# Reading substitutions in an arabinanase minibinder

The target is an extracellular endo-alpha-(1->5)-L-arabinanase C-terminal domain-containing protein from the Chryseobacterium group, possibly a single domain of it.

Target sequence: MYFLNDEKISCSCLFFHLSIFSFSQITSSQIIGNWKVVKILNEIGNQDLANGFESAIFKFDNNFDFTLKSSNDNPLFSKIESMTKNTKWKIDSLKNKIRIGTKKDNYSTIFIEVEQKNERVIFHLIESDIKLEMMKL

Starting binder, 68 residues: EESEEEEEERRRRRRRRRRIADRIIEILMPILDPALELTSDEDDRHAAFRAFYRSVMALVKYARMRDQ

This is the structural model for those sequences.
Amino acid sequence: MYFLNDEKISCSCLFFHLSIFSFSQITSSQIIGNWKVVKILNEIGNQDLANGFESAIFKFDNNFDFTLKSSNDNPLFSKIESMTKNTKWKIDSLKNKIRIGTKKDNYSTIFIEVEQKNERVIFHLIESDIKLEMMKL
Amino acid sequence: EESEEEEEERRRRRRRRRRIADRIIEILMPILDPALELTSDEDDRHAAFRAFYRSVMALVKYARMRDQ
């Protein structure tokens, strides 16, 4: 004889745990908008990149278009801004990652790991290990 | 715990890595636009941008490596 009550209790416990994980995962509605870089949290080994990121805005729109802009004009950062033209974003919510790219490159141009720590939101740019404290405008 | 001599040597190595990375980035910069003009396909242009981006980011990471 199987324990139907135990099976239902076990399913309820699993469902509760999945609900807890859902609350900790980022969603598109949380990401949609303009995000300003407040502070560079670790040393960037190139001054032009550091200058660009210090004044950068990451834009994730509701059509899933992505752009990166900075008010600090320099040639290196400008080429990175140009690369983001016509890029899209999507979320890998199970891993709290934002993937930026094109459909053809399987959204593999830029990877951002999103961390929340004590009400701070941090974008971790995987390719460079640059960590940015962010503020949603 | 670290002597002044050891700390200065560590700073010197870090500055050298930064100079190397910056020099290579300076070399890569003028190559990108001509390479983009060789392609008419938007996907190929994007791939060239991505390769440039990935190279710059790897060099930035190299410049930041801590000595062991």
């Amino acid at each position: 004889m199987y324990f139907l009550n135990d099976e239902k209790i076990s399913c309820s416990c699993l469902f509760f745990h999945l609900s807890i994980f859902s609350f900790s995962q980022i969603t598109s509605s949380q990401i949609i908008g303009n995000w300003k870089v407040v502070k560079i949290l670790n040393e960037i080994g190139n001054q032009d990149l550091a200058n660009g990121f210090e004044s950068a805005i990451f834009k994730f729109d509701n059509n899933f278009d992505f752009t990166l802009k900075s008010s600090n004009d320099n040639p290196l950062f400008s080429k990175i801004e140009s690369m983001t033209k016509n890029t899209k974003w999507k979320i890998d919510s199970l891993k709290n990652k934002i993937r930026i790219g094109t459909k053809k490159d399987n959204y593999s141009t830029i990877f951002i790991e999103v961390e929340q720590k004590n009400e701070r939101v941090i974008f971790h740019l995987i390719e460079s290990d640059i960590k940015l404290e962010m503020m949603k405008l | 715990e670290e002597s002044e001599e050891e700390e200065e040597e560590r700073r010197r190595r870090r500055r050298r890595r930064r100079r190397i990375a910056d020099r290579i980035i300076e070399i890569l910069m003028p190559i990108l636009d001509p390479a983009l003009e060789l392609t008419s396909d938007e996907d190929d242009r994007h791939a060239a941008f991505r390769a440039f981006y990935r190279s710059v980011m790897a060099l930035v990471k190299y410049a930041r490596m801590r000595d062991q």

The binder lays two helices across a site whose hydrophobic residues include target Leu49, Leu76, Ile80, Met83, Ile110 and Ile130. Charged target residues, among them Glu43, Lys79, Lys104, Asp105 and Glu127, also line the site.

All structures and binding outcomes here are computed, and none has been measured. Each mutant is compared with the parent sequence, meaning the best design so far, and its substitutions are carried forward only where stated. Substituted residues always belong to the binder.

## Phe52 to Val

Phe52, in helix 2, rests against target Leu76 and Lys79. Is valine expected to enhance or reduce affinity?

It is expected to reduce it sharply, and no reliable bound arrangement emerges. Valine is probably too short to replace the ring's broad hydrophobic contact.

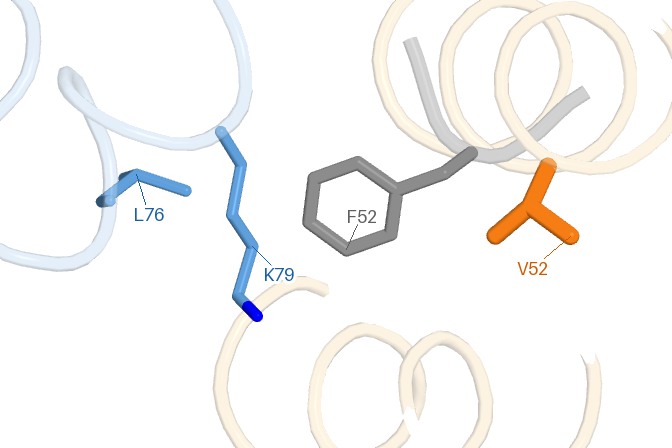
Phe52 to Val beside target Leu76 and Lys79, with the old side chain gray, the new one orange and target residues blue. Throughout, dashed lines are the polar contacts of just the one model drawn; a bond that most other predictions lack is treated as absent in the text.

## Arg50 to Leu

Arg50, in helix 2, forms a salt bridge with target Asp105, hydrogen-bonds to Ser108 and touches Thr109. Is predicted binding gained or reduced with leucine?

Neither; it is about the same. Leu50 lies against target Met83 and Thr109, so hydrophobic contact may offset the lost polar bonds.

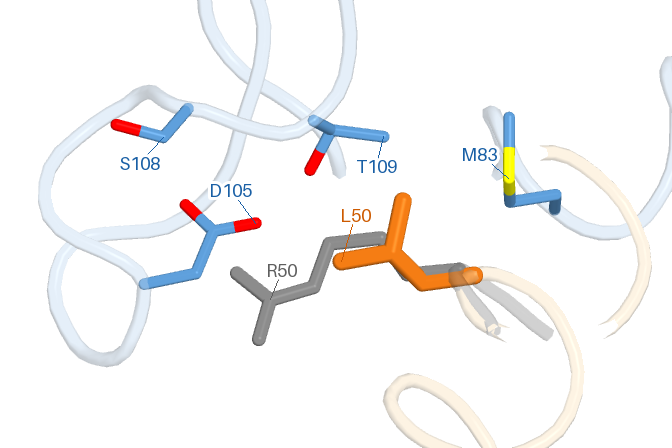
Arg50 to Leu with target Met83, Asp105, Ser108 and Thr109.

## Asp33 to Gly

Asp33, in helix 1, makes a salt bridge with target Lys79. How would glycine change the modelled engagement?

It weakens engagement greatly, leaving the binder's placement uncertain. Glycine removes the charge pair and tends to loosen helices, and either effect could be responsible.

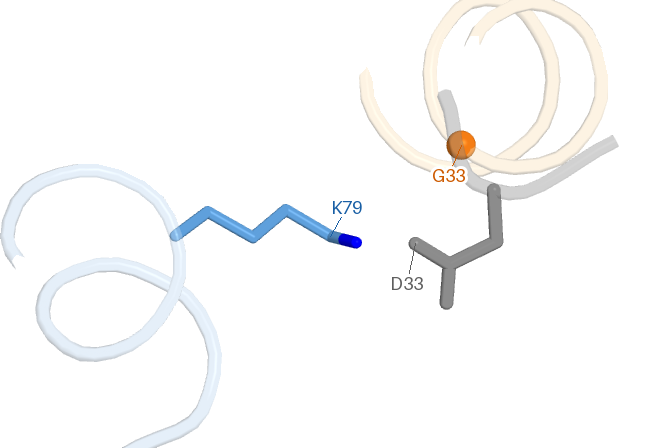
Asp33 to Gly beside target Lys79.

## Leu32 to Tyr and Tyr53 to Leu

Leu32, in helix 1, touches target Lys79. Tyr53, in helix 2, contacts target Ile80, Met83, Ile110 and Glu127. If both change, does predicted binding go down?

Yes, steeply, and no convincing complex forms. Crowding at position 32 or lost aromatic bulk at 53 could explain it.

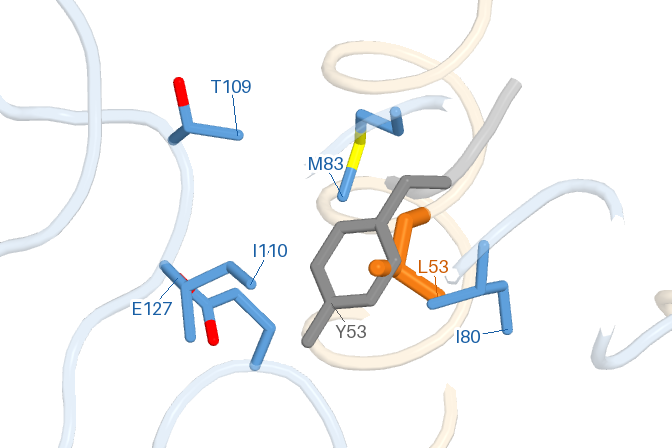
Tyr53 to Leu, overlaid on the parent's pose, with target Ile80, Met83, Ile110 and Glu127.

## Phe52 to Val and Val60 to Met

In helix 2, Phe52 meets target Leu76 and Lys79, while Val60 meets target Ile130. Is this pair expected to enhance or reduce affinity?

A large reduction is expected, again without a dependable pose. Val52 does this alone, so little is learned about Met60.

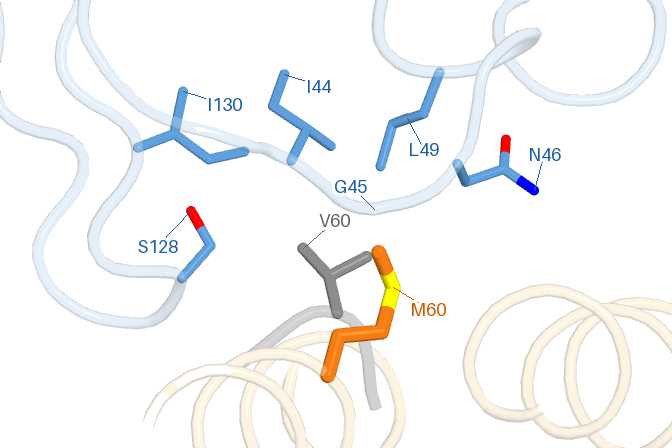
Val60 to Met near target Ile44, Leu49, Ser128 and Ile130.

## Arg18 to Leu and Arg50 to Thr

Arg18, in helix 1, touches target Gly45 and hydrogen-bonds to its backbone. Arg50 contacts target Asp105, Ser108 and Thr109. Is predicted binding gained or reduced?

It is greatly reduced. Leu18 touches target Glu43 and Gly45 without the hydrogen bond, and Thr50 keeps only Thr109. Binder Phe52 also loses target Leu76. Threonine may lack leucine's compensating reach, although Leu18 could share the blame.

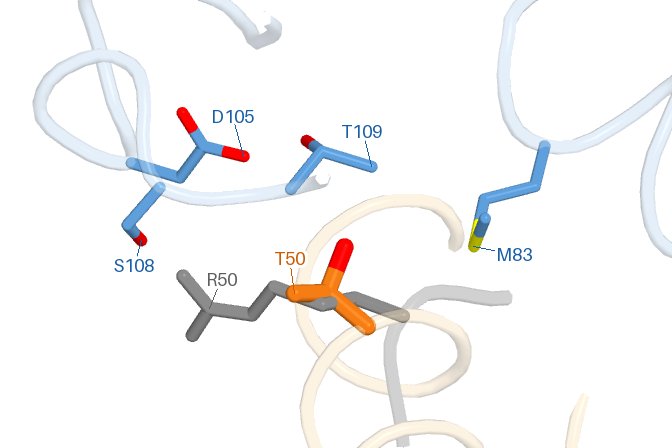
Arg50 to Thr with target Met83, Asp105, Ser108 and Thr109.

## Phe49 to Tyr

Phe49, in helix 2, sits against target Ser82 and Met83. How would an added hydroxyl change the modelled engagement?

It strengthens engagement, and this mutant becomes the parent sequence. Tyr49 keeps both contacts and also reaches target Lys79. The longer, polar-tipped side chain probably suits this meeting of hydrophobic and charged surfaces.

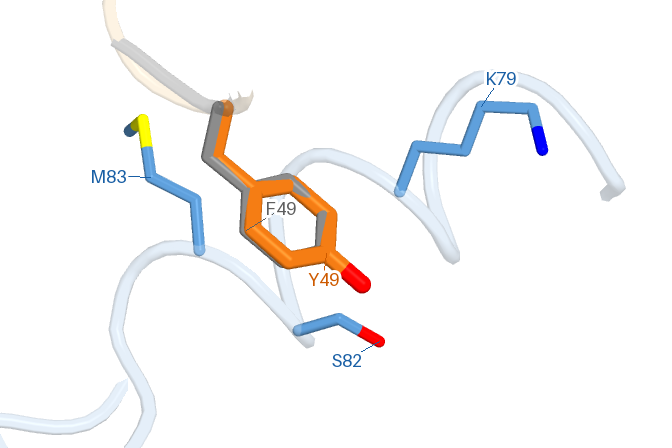
Phe49 to Tyr with target Lys79, Ser82 and Met83.

## Asp43 to Glu and Arg50 to Gln

Asp43, in helix 2, pairs with target Lys104. Arg50 contacts target Asp105, Ser108 and Thr109. With both substitutions, does predicted binding go down?

Yes, it drops. Glu43 preserves its salt bridge. Gln50 retains target Thr109 and the Ser108 backbone but loses Asp105, without gaining the Met83 contact that leucine makes. That uncompensated loss is the likelier cause.

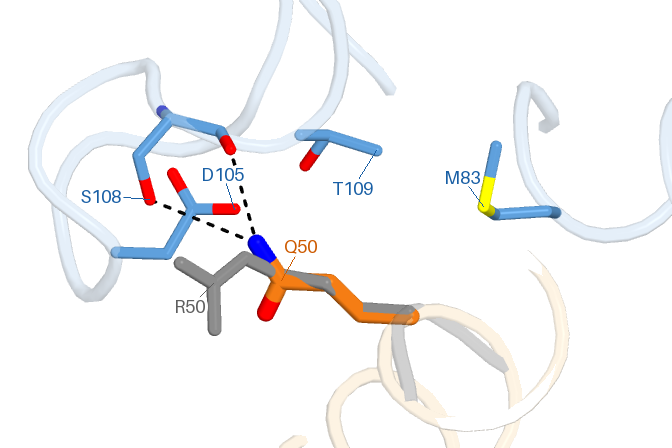
Arg50 to Gln with target Met83, Asp105, Ser108 and Thr109.

## Ile25 to Val and Arg64 to Gln

Ile25, in helix 1, touches target Leu76. Arg64, in helix 2, forms a salt bridge with target Asp129, touches Ile44 and hydrogen-bonds to the backbones of Glu43, Ser128 and Asp129. Is the pair expected to enhance or reduce affinity?

It is expected to reduce it. Val25 still meets target Leu76, while Gln64 contacts only Glu43 and Ile44. Binder Arg18 loses its hydrogen bond to target Gly45. Thinner packing at 25 or a poorer fit at 64 may be responsible.

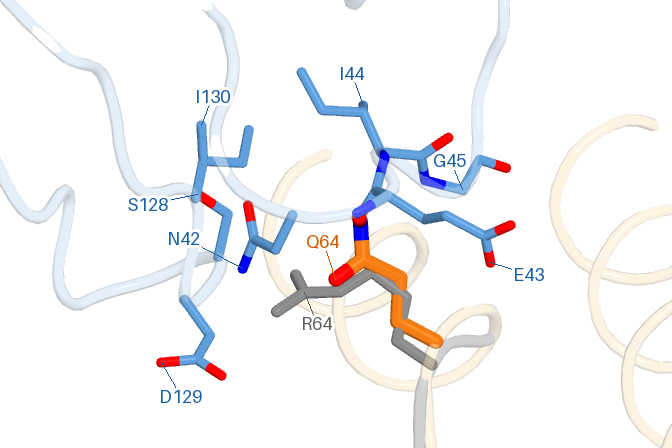
Arg64 to Gln near target Glu43, Ile44, Ser128 and Asp129.

## Pro34 to Ala and Arg64 to Asn

Pro34, in helix 1, has no lasting target contact. Arg64 spans target Glu43, Ile44, Ser128 and Asp129. Is predicted binding gained or reduced?

It is gained, and both substitutions join Tyr49 in the parent sequence. Asn64 hydrogen-bonds to the backbones of target Glu43 and Ile44, and binder Val60 gains target Ser128. The Asp129 salt bridge thus appears dispensable. Ala34 makes no steady contact but may regularize its helix, so neither substitution earns sole credit.

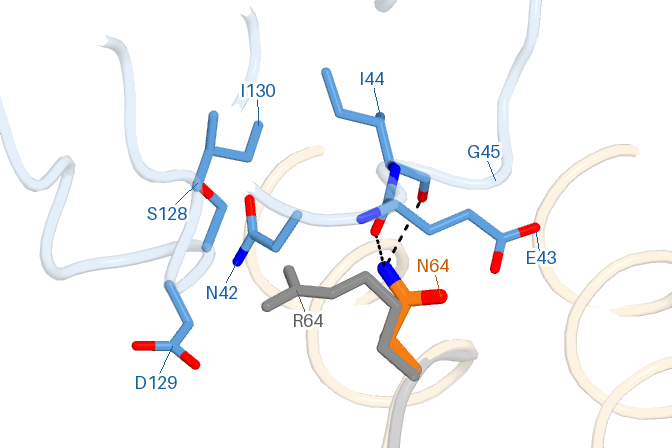
Arg64 to Asn near target Glu43, Ile44, Ser128 and Asp129.

## Arg18 to Val and Arg45 to Gln

Arg18 now touches target Gly45 and forms a salt bridge with Glu43. Arg45, in helix 2, has no steady target partner. How would these substitutions change the modelled engagement?

They leave it essentially unchanged. Val18 keeps target Gly45, and Gln45 stays unengaged. Binder Arg14 takes up the salt bridge with target Glu43, perhaps covering the loss.

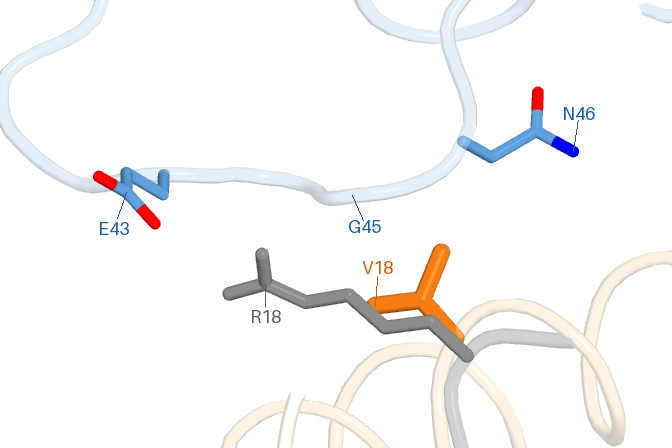
Arg18 to Val with target Glu43, Gly45 and Asn46.

## Tyr53 to Leu and Ala58 to Val

In helix 2, Tyr53 rests on target Ile80, Met83 and Ile110, while Ala58 grazes target Glu127. If both change, does predicted binding go down?

Yes, substantially. Leu53 keeps the same partners and Val58 has none, while binder Val60 and Asn64 lose contacts with target Ile44. The contacts do not fully explain the drop. Both Leu53 mutants fare badly, suggesting the ring matters, though neither isolates it.

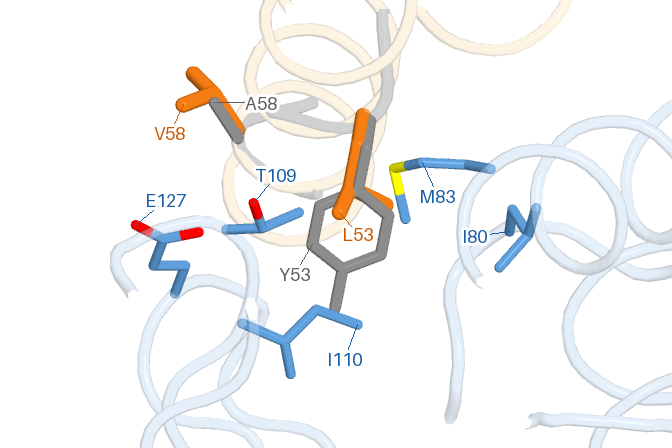
Tyr53 to Leu and Ala58 to Val with target Ile80, Met83, Ile110 and Glu127.

## Arg54 to Lys

Arg54, in helix 2, hydrogen-bonds to the backbone of target Ser108 and forms a salt bridge with Glu127. Is lysine expected to enhance or reduce affinity?

It is expected to do neither. Lys54 keeps both interactions and adds contact with target Thr109, apparently serving much the same role.

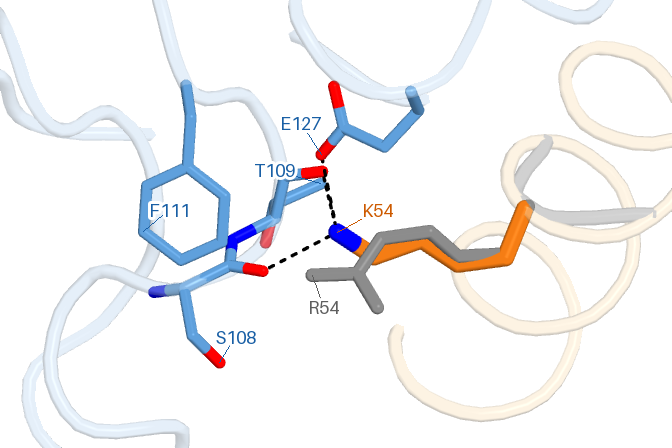
Arg54 to Lys with target Ser108, Thr109, Phe111 and Glu127.

## Arg50 to Ser and Met57 to Tyr

Arg50 engages target Asp105, Ser108 and Thr109. Met57, also in helix 2, lies against target Leu49, Glu127 and Ser128. Is predicted binding gained or reduced?

It is markedly reduced. Ser50 only brushes target Met83 and Thr109, while Tyr57 contacts Ser128 and Ile130 but misses Leu49. Binder Tyr53 and Val56 also lose hydrophobic contacts. Serine may be too small, the rigid ring may fit poorly, or both.

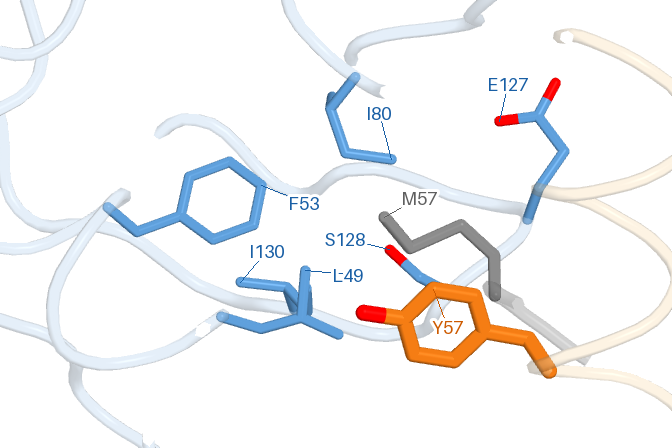
Met57 to Tyr near target Leu49, Glu127, Ser128 and Ile130.

## Asp22 to Asn

Asp22, in helix 1, hydrogen-bonds to target Asn46. How would asparagine change the modelled engagement?

It leaves engagement about the same. Asn22 keeps that bond and adds one to the backbone of target Gly45, while binder Val56 loses target Leu76. The negative charge seems unnecessary here.

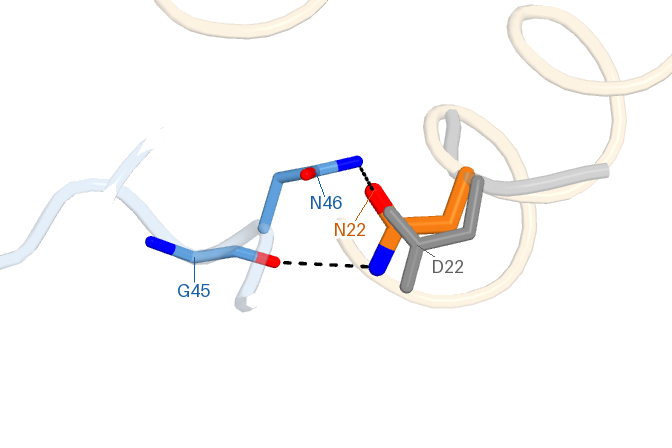
Asp22 to Asn with target Gly45 and Asn46.

## Glu6 to Gln

Glu6, in helix 1, has no persistent target contact. With glutamine, does predicted binding go down?

No, it holds steady. Gln6 also stays clear of the target, which probably explains the tolerance.

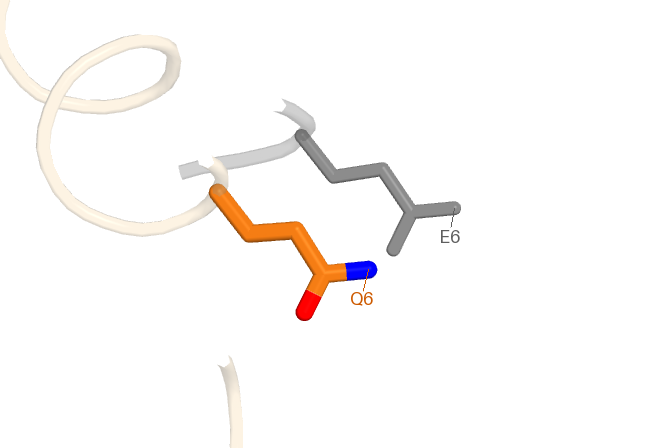
Glu6 to Gln, with no target residue close enough to draw.

## Arg54 to Leu and Val56 to Leu

Arg54 bonds to target Ser108 and Glu127. Val56, also in helix 2, touches target Leu76. Is the pair expected to enhance or reduce affinity?

Little change is expected. Leu54 gives up its polar bonds but rests against target Glu127, and Leu56 reaches both Leu76 and Ile80. Extra packing may balance the loss, or those bonds may contribute little.

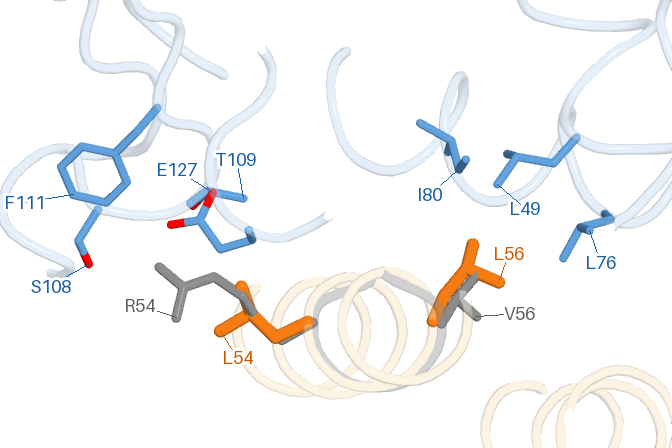
Arg54 to Leu and Val56 to Leu near target Leu76, Ile80, Ser108 and Glu127.

## Asp33 to Ile and Tyr49 to Asn

Asp33 pairs with target Lys79, and Tyr49 covers target Lys79, Ser82 and Met83. Is predicted binding gained or reduced?

It is strongly reduced. Ile33 scarcely reaches target Lys79, Asn49 keeps only Met83, and binder Phe52 also loses Lys79. Stripping partners from this lysine is a plausible cause, though the two substitutions cannot be separated.

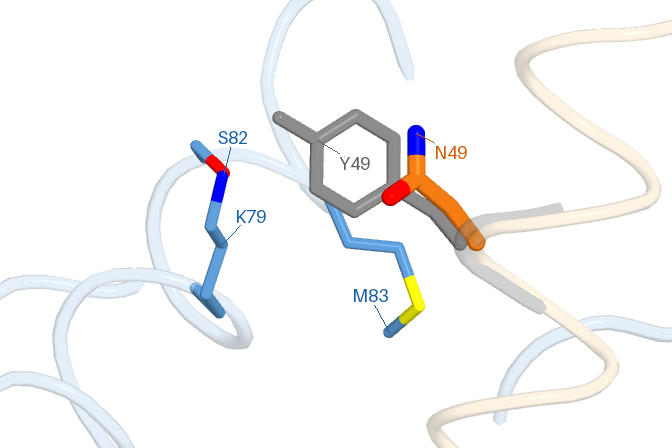
Tyr49 to Asn with target Lys79, Ser82 and Met83.

## His46 to Tyr

His46, in helix 2, touches target Thr102 and Thr109 and hydrogen-bonds to Asp105 and Thr109. How would tyrosine change the modelled engagement?

It makes little difference. Tyr46 keeps both hydrogen bonds and packs against target Thr87 and Thr102. Either polar ring seems to suit this patch.

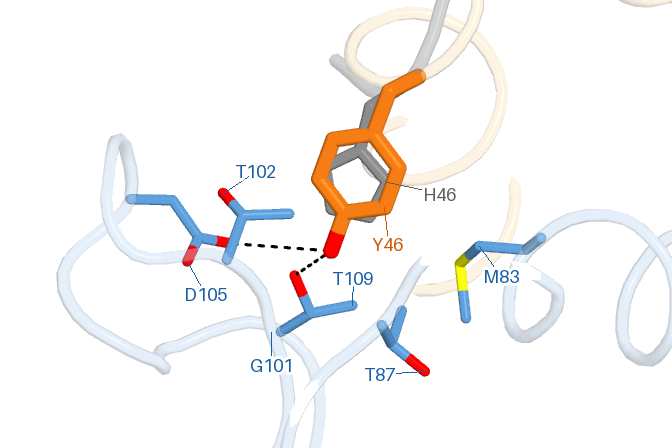
His46 to Tyr near target Thr87, Thr102, Asp105 and Thr109.

## The resulting design

The best design carries Pro34 to Ala, Phe49 to Tyr and Arg64 to Asn. It is predicted to bind far better than the starting binder, with a confidently modelled interface.

Final binder sequence: EESEEEEEERRRRRRRRRRIADRIIEILMPILDAALELTSDEDDRHAAYRAFYRSVMALVKYANMRDQ

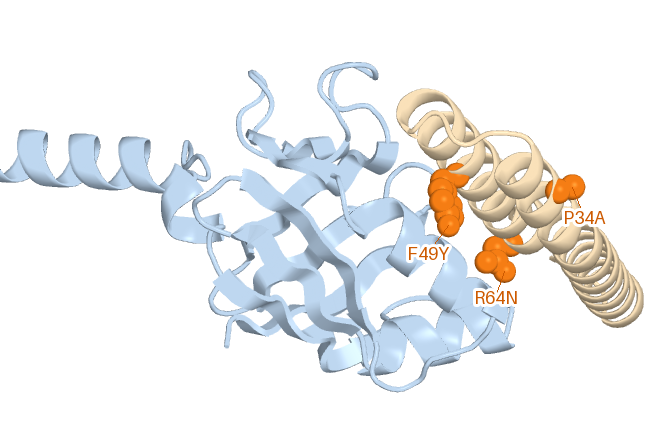
The final complex, with the target pale blue, the binder pale orange and side chains that differ from the start as orange spheres.

## What this target wants

The predictions favor aromatic residues in helix 2 over target Leu76, Lys79, Ile80 and Met83: tyrosine at binder position 49, phenylalanine at 52 and, less certainly, tyrosine at 53. They also favor keeping binder Asp33 opposite target Lys79. Binder Ile25, Met29, Met57 and Val60 extend the hydrophobic contact, though none is tested alone.

At binder position 50, the predictions accept arginine reaching target Asp105 or leucine reaching Met83. Asparagine at 64 suits the backbone of target Glu43 and Ile44, with its benefit seen only alongside Ala34. Binder positions 6, 22, 46 and 54 tolerate the single substitutions tried.

The predictions argue against shrinking the aromatic residues or removing binder Asp33. They also discourage serine, threonine or glutamine at 50, although each appears only in a double mutant.